User: The target is a DUF1484 family protein from Oxalobacteraceae, and the binder is an 87-residue minibinder.

Target: MLQANDIQHRFHLLEQAIGQASQACSAERSVPGELRDSIRRLDLHSDTAKEVLLSQDQPRIHKLMHDMERLSERARQVCINVPHLSAHMRGAVSYMHGQLMELKRDLRINN

Starting binder: GSSYVYHEFDPSVFSMKPSTPEEFIEAVRRLLEDFRAFYEVLRENLESGDIDEEDFEYILREHIDFYGRKLRRIIRNYLDALRRRLQ

Folding the sequences together gives this model.
Amino acid sequence: MLQANDIQHRFHLLEQAIGQASQACSAERSVPGELRDSIRRLDLHSDTAKEVLLSQDQPRIHKLMHDMERLSERARQVCINVPHLSAHMRGAVSYMHGQLMELKRDLRINN
Amino acid sequence: GSSYVYHEFDPSVFSMKPSTPEEFIEAVRRLLEDFRAFYEVLRENLESGDIDEEDFEYILREHIDFYGRKLRRIIRNYLDALRRRLQ
Repeated sequence: MLQANDIQHRFHLLEQAIGQASQACSAERSVPGELRDSIRRLDLHSDTAKEVLLSQDQPRIHKLMHDMERLSERARQVCINVPHLSAHMRGAVSYMHGQLMELKRDLRINN
Repeated sequence: GSSYVYHEFDPSVFSMKPSTPEEFIEAVRRLLEDFRAFYEVLRENLESGDIDEEDFEYILREHIDFYGRKLRRIIRNYLDALRRRLQ
């Protein structure tokens, strides 16, 4: 089990990844709306996510991580299905998804 | 060939919720410095020809909205901290 400082560090990395993905979306005109929406909603979740993750409220934590995982998986699927997206956009989404899965693993949330 | 340079948003301004005027001013200062760094990168991409003026305006407009949302988050966090002290 990670300590509170380790959770904060892991979340900092995820928040940075979400921000980079959001900026990548803003740098390209042709990004599908589903991808933009997924990343926008992930960004909105990040506003409250740190407090939820530190709350020890396991049902809230599980719901948050589930919701964020569904959004991140949706973003990842758009990248697979839309072959003309830039390598930068694809990399940003892949990195974001990876950081979320690392956080999920470190919180020991199993499906 | 040329390559577009991307700015990396720095979320450290959200590491702690500001609870004093000094912390609030510092959080806003950090956000504005991050915006300035983004603007410098965007201007460099325009000057190098990696984007044209229409792309520059579009990307800038989208990022003004992005940084506006982040500023509103800082304000909300500060006001929430003040309310907690008044209870």

What is the site like?

Advisor: It is mostly helical and polar, including target Q23, A27, the basic R36 and R40, and the acidic D43 and D47, with E28 and R29 in a loop. Every structure and binding outcome here is computed, with nothing measured experimentally.

User: What does Y58F, in the binder's second helix, do?

Advisor: It is predicted to boost binding. The starting binder has no reliable placement, whereas F58 rests against target R29 and R36. Removing the hydroxyl may help the ring lie along the arginines' hydrocarbon stems. This becomes the working design.

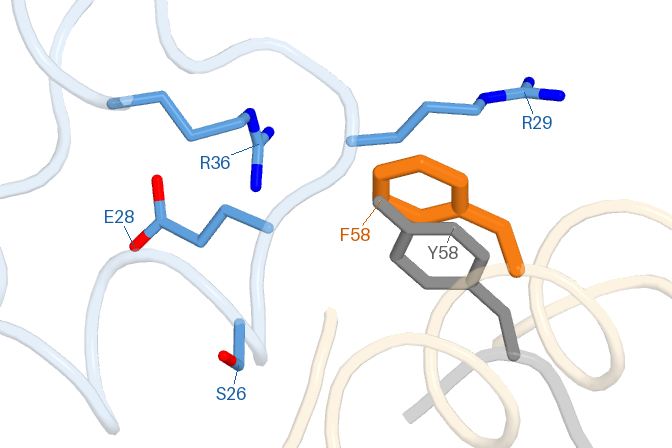
Y58F near target E28, R29 and R36, with the old side chain gray, the new one orange and target residues blue. Each close-up shows one of several predicted models, with close polar atoms joined by dashes; the text follows the consensus of the predictions, so the two can differ.

User: What about F9N/F58D/I59S?

Advisor: The variant is predicted to bind far worse and is dropped. In the binder's opening loop, F9 lies against target G19 and Q23, while helical F58 meets the arginines and I59 meets target A27. With polar replacements, no dependable pose remains. Lost hydrophobic packing is plausible, but no single change can be blamed.

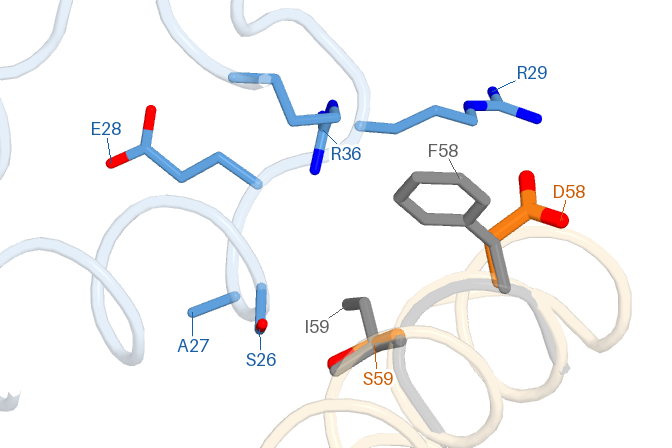
F58D/I59S overlaid on the earlier pose, near target A27, R29 and R36.

User: And N77K, further along the second helix?

Advisor: This is predicted to boost binding greatly, and it is kept. N77 has no steady partner, and K77 only grazes target E15. Elsewhere, binder Y4 gains a hydrogen bond to the target's A27 backbone, and H63 and R76 settle against target Q23 and D47, respectively. Positive charge may suit the acidic surface, though lysine's own contact hardly explains the gain.

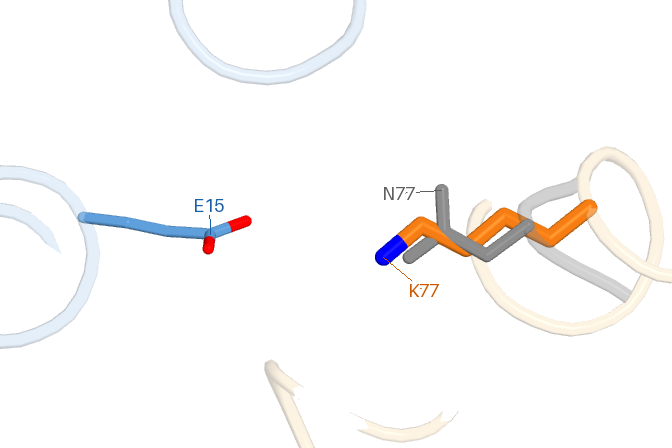
N77K beside target E15.

User: How does Y4R, in the opening loop, fare?

Advisor: It is predicted to diminish binding sharply, so Y4 stays. Tyrosine lies against target A27 and bonds to its backbone. Here arginine holds no steady contact, and binder R76 also leaves target D47. The loop may have lost an anchor.

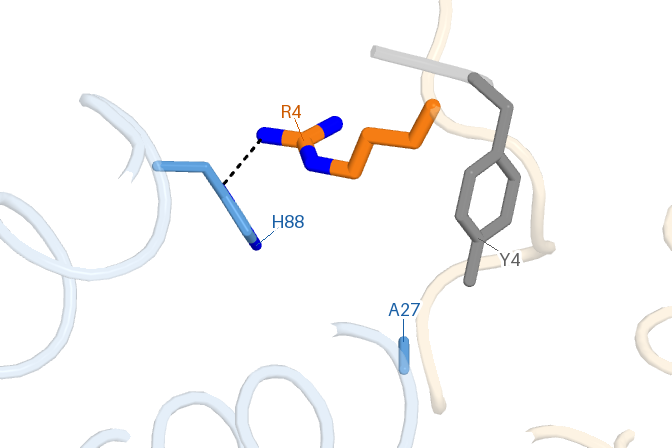
Y4R with target A27 and H88.

User: What happens with H7F, in the same loop?

Advisor: The design is predicted to bind much worse and is set aside. H7's backbone hydrogen bond to target Q23 gives way to a glancing touch. Binder F9 loses its bond to Q23 too, and Y6 its bond to target H88. New packing elsewhere along the loop apparently cannot compensate.

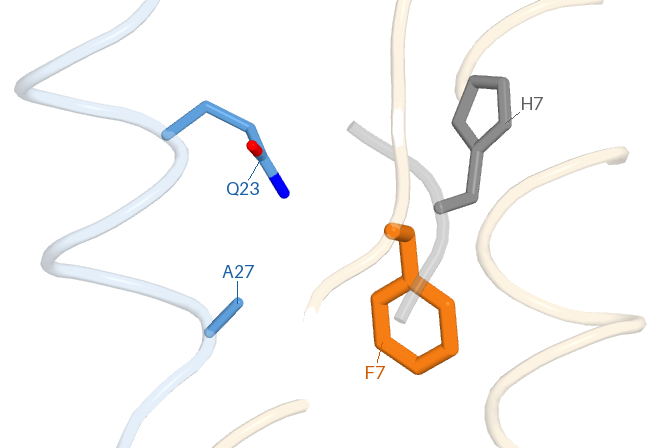
H7F near target Q23 and A27, with the old binder overlaid on the new pose.

User: And Y4R/H7F/E53R together?

Advisor: They are predicted to diminish binding greatly, and none is kept. Binder Y4 and H7 normally bond to target A27 and Q23, while helical E53 has no steady partner. The variant cannot be placed reliably, perhaps because both loop attachments are disturbed.

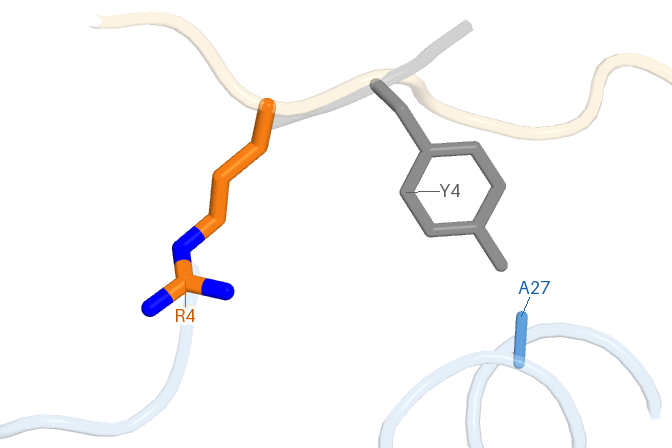
Y4R beside target A27.

User: What does Y4R/F9P/H63S give?

Advisor: This combination is predicted to bind better and becomes the working design. R4 now retains the bond to the target's A27 backbone. In the loop, P9 keeps only the Q23 packing from F9's contacts with target G19, Q20 and Q23. On the helix, H63's packing and bond to target Q23 give way to a serine bond to target S26. Binder Y6 trades its bond to target H88 for one to E28. Since Y4R alone is unfavorable, the smaller residues may let the loop reseat, but their contributions are not separated.

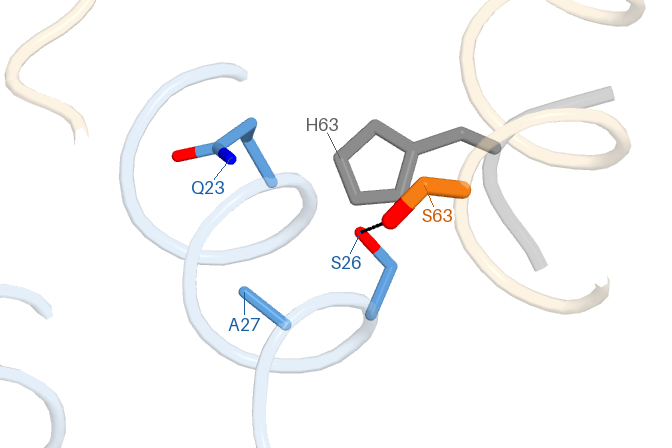
H63S with target Q23, S26 and A27.

User: How about P11Q/R69Y/K70N?

Advisor: It is predicted to bind far worse and is discarded. Loop residue Q11 keeps proline's packing and adds a bond to target Q20. On the helix, Y69 bonds to target D47, where R69 sits near the like-charged target R40. However, K70's salt bridge to target D43 disappears, along with Y6's hold on target E28. Those losses may outweigh the gains.

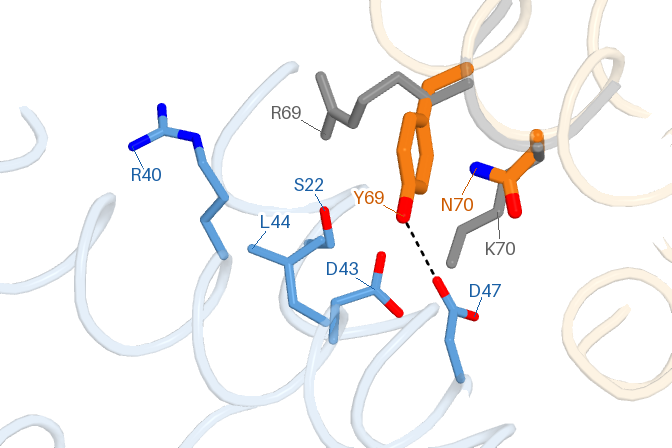
R69Y/K70N near target R40, D43 and D47.

User: What does D55N do in the second helix?

Advisor: That change is predicted to diminish binding substantially, so D55 remains. Its salt bridge and packing with target R29 become just a hydrogen bond, suggesting that the charge matters. The binder's loop also rearranges, losing its bonds to target A27 and E28.

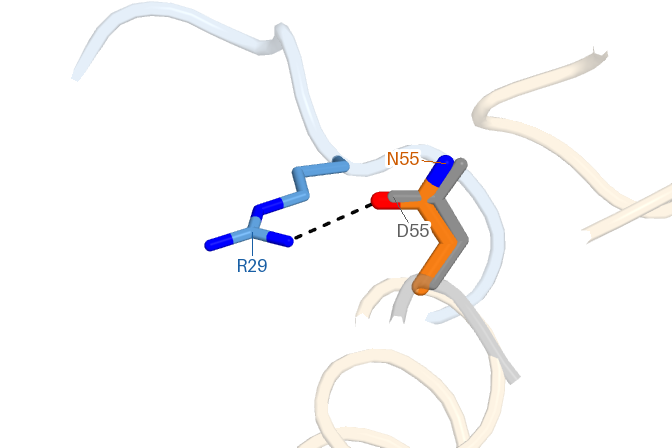
D55N beside target R29.

User: And S12T, in the loop?

Advisor: Predicted binding is essentially unchanged. Either side chain merely brushes target Q16, so the extra methyl seems to have little to do. The working design keeps S12.

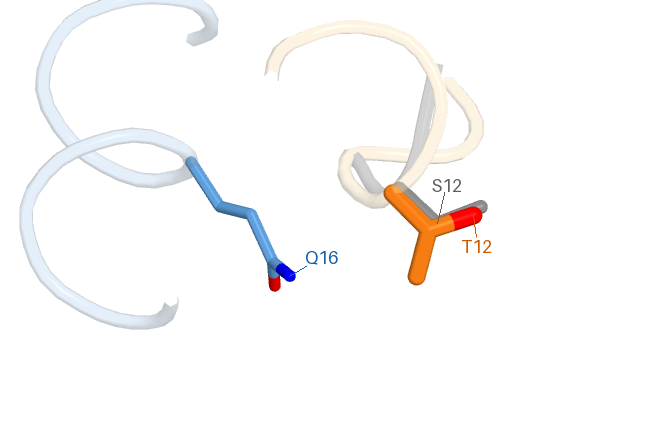
S12T beside target Q16.

User: What about S3T, near the binder's N-terminus?

Advisor: It is predicted to bind much worse and is not adopted. S3 has no steady contact, while T3 makes a backbone-to-backbone bond with target R29, and binder S2 engages target E28 and S30. But R4 loses target A27 and Y6 loses target E28, so the new contacts may displace more useful ones.

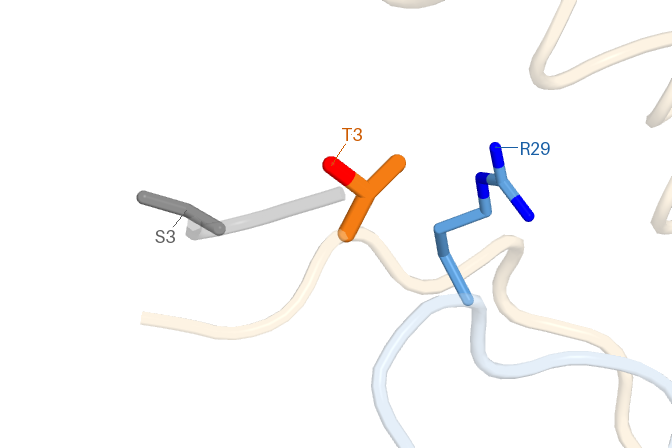
S3T near target R29, with the old binder overlaid on the new pose.

User: How does the round with Y6N/I59Y/E62R go?

Advisor: These changes are predicted to diminish binding severely and are rejected. In the working design, Y6 touches target E28, S86 and H88, helical I59 fits against target A27 through R29, and E62 pairs with target R36. The variant has no trustworthy pose. A lost ring, added bulk and charge repulsion could each contribute.

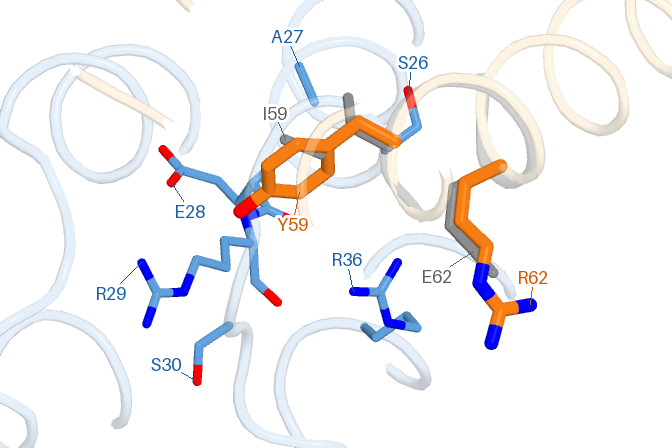
I59Y/E62R overlaid on the earlier pose, near target A27, E28, R29 and R36.

User: And F58V/K70D/R73K, all in the second helix?

Advisor: This design is predicted to bind far worse and is dropped. By now F58 only skims the target, but K70 forms a salt bridge with target D43, and R73 with both D43 and D47. Afterward, no clear placement emerges. Aspartate facing an acidic patch is a likely cause, though it is not tested alone.

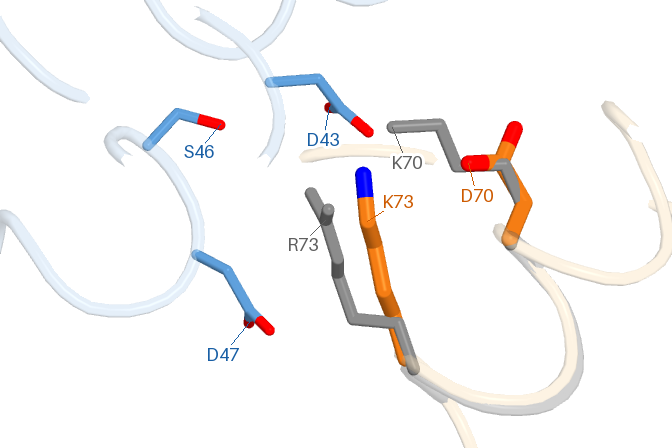
K70D/R73K overlaid on the earlier pose, near target D43, S46 and D47.

User: What comes of R4Q/I59M/F66M?

Advisor: It is predicted to bind worse, leaving the working design as it is. Q4 keeps the bond to target A27, M59 adds target S26 to isoleucine's contacts, and helical M66 covers target S22 and Q23 as phenylalanine does. Binder S63 loses its bond to S26 and Y6 its packing on target E28, but other contacts appear, so the cause is unclear.

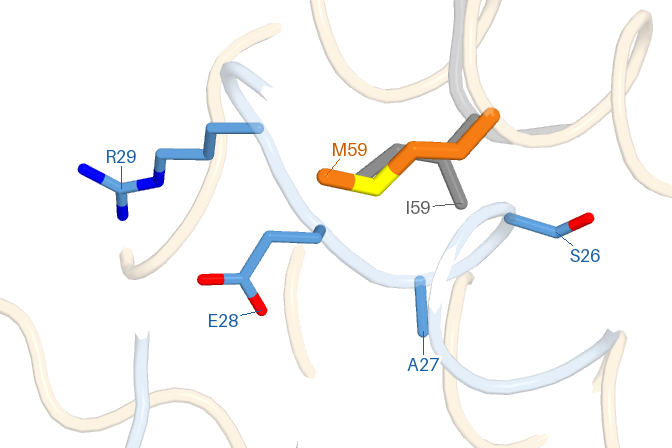
I59M with target S26, A27, E28 and R29.

User: What about R4L/S63I/R76H?

Advisor: The trio is predicted to diminish binding greatly and is not kept. L4 loses target A27, I63 touches target S26 without serine's hydrogen bond, and H76 gives up arginine's salt bridge to target D47. Binder K77 leaves D47 as well. These lost polar pairings probably matter together.

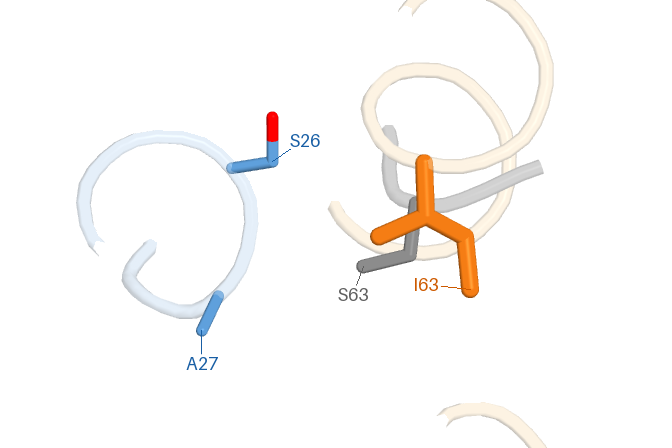
S63I beside target S26 and A27.

User: And R4E/D65T/K70E?

Advisor: This variant is predicted to bind worse and is set aside. E4 loses the bond to target A27, and helical T65 loses aspartate's faint touch on target R40. E70 puts negative charge beside target D43 in place of a salt bridge. Repulsion is plausible, although the round does not isolate it.

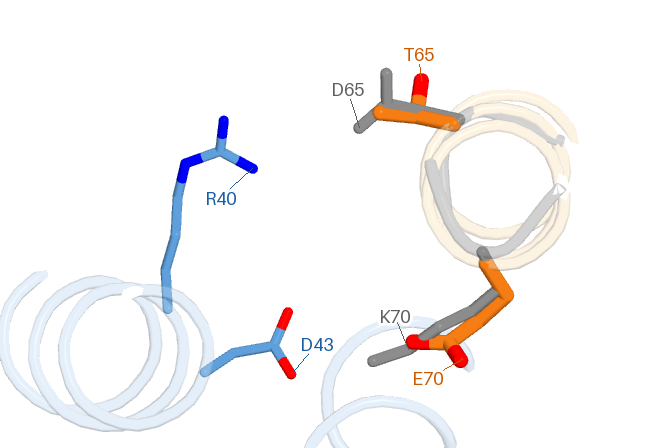
D65T/K70E near target R40 and D43.

User: What does reverting with K77N do?

Advisor: It is predicted to diminish binding sharply, so K77 stays. In the working design, lysine forms a salt bridge with target D47 and bonds to its backbone. Asparagine does neither, and binder P9 slips off target Q23. Lysine's reach and charge both appear useful here.

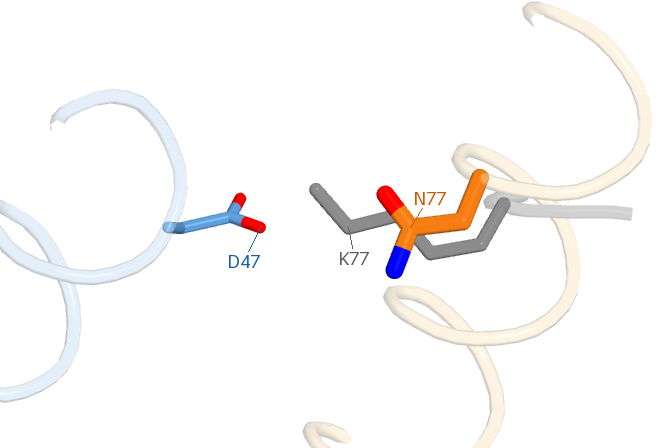
K77N beside target D47.

User: Which design is best overall?

Advisor: The one carrying Y4R/F9P/Y58F/H63S/N77K. It is predicted to bind far better than the start, with a confidently modelled interface.

Its sequence: GSSRVYHEPDPSVFSMKPSTPEEFIEAVRRLLEDFRAFYEVLRENLESGDIDEEDFEFILRESIDFYGRKLRRIIRKYLDALRRRLQ

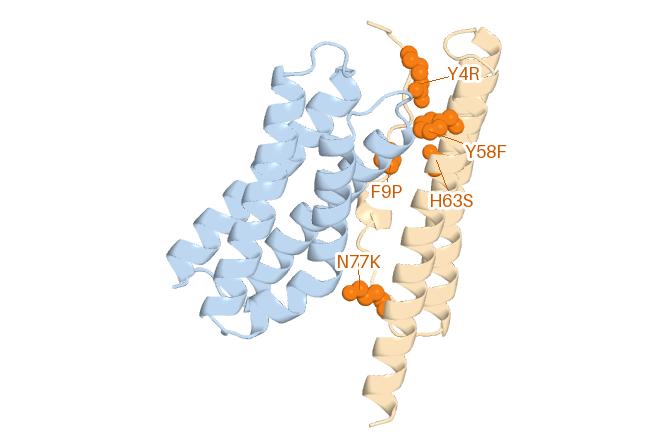
The final complex, with the target pale blue, the binder pale orange and side chains that differ from the start as orange spheres.

User: What does this target want from a binder?

Advisor: The predictions favor matched charges along the second helix. Long, basic K70, R73, R76 and K77 face target D43 and D47, while acidic D55 and E62 meet target R29 and R36. Single changes support K77 and D55 most directly. Between the charged ends, the favored design has phenylalanine at 58, hydrophobic I59 and F66 for packing, and a small hydroxyl at 63 for target S26, though those last three positions are only varied in combinations.

In the loop, the predictions favor keeping position 4 bonded to the target's A27 backbone, aromatic Y6 against target E28 and H88, and P9, P11 and F14 along target Q16 through Q23. Polar S15 and basic K17 reach target H12 and E15, respectively. The predictions disfavor neutralizing 55 or 77, combinations that put acid at 70 or strip out hydrophobic packing, and loop changes that gain contacts at the expense of the bonds to target A27 and E28.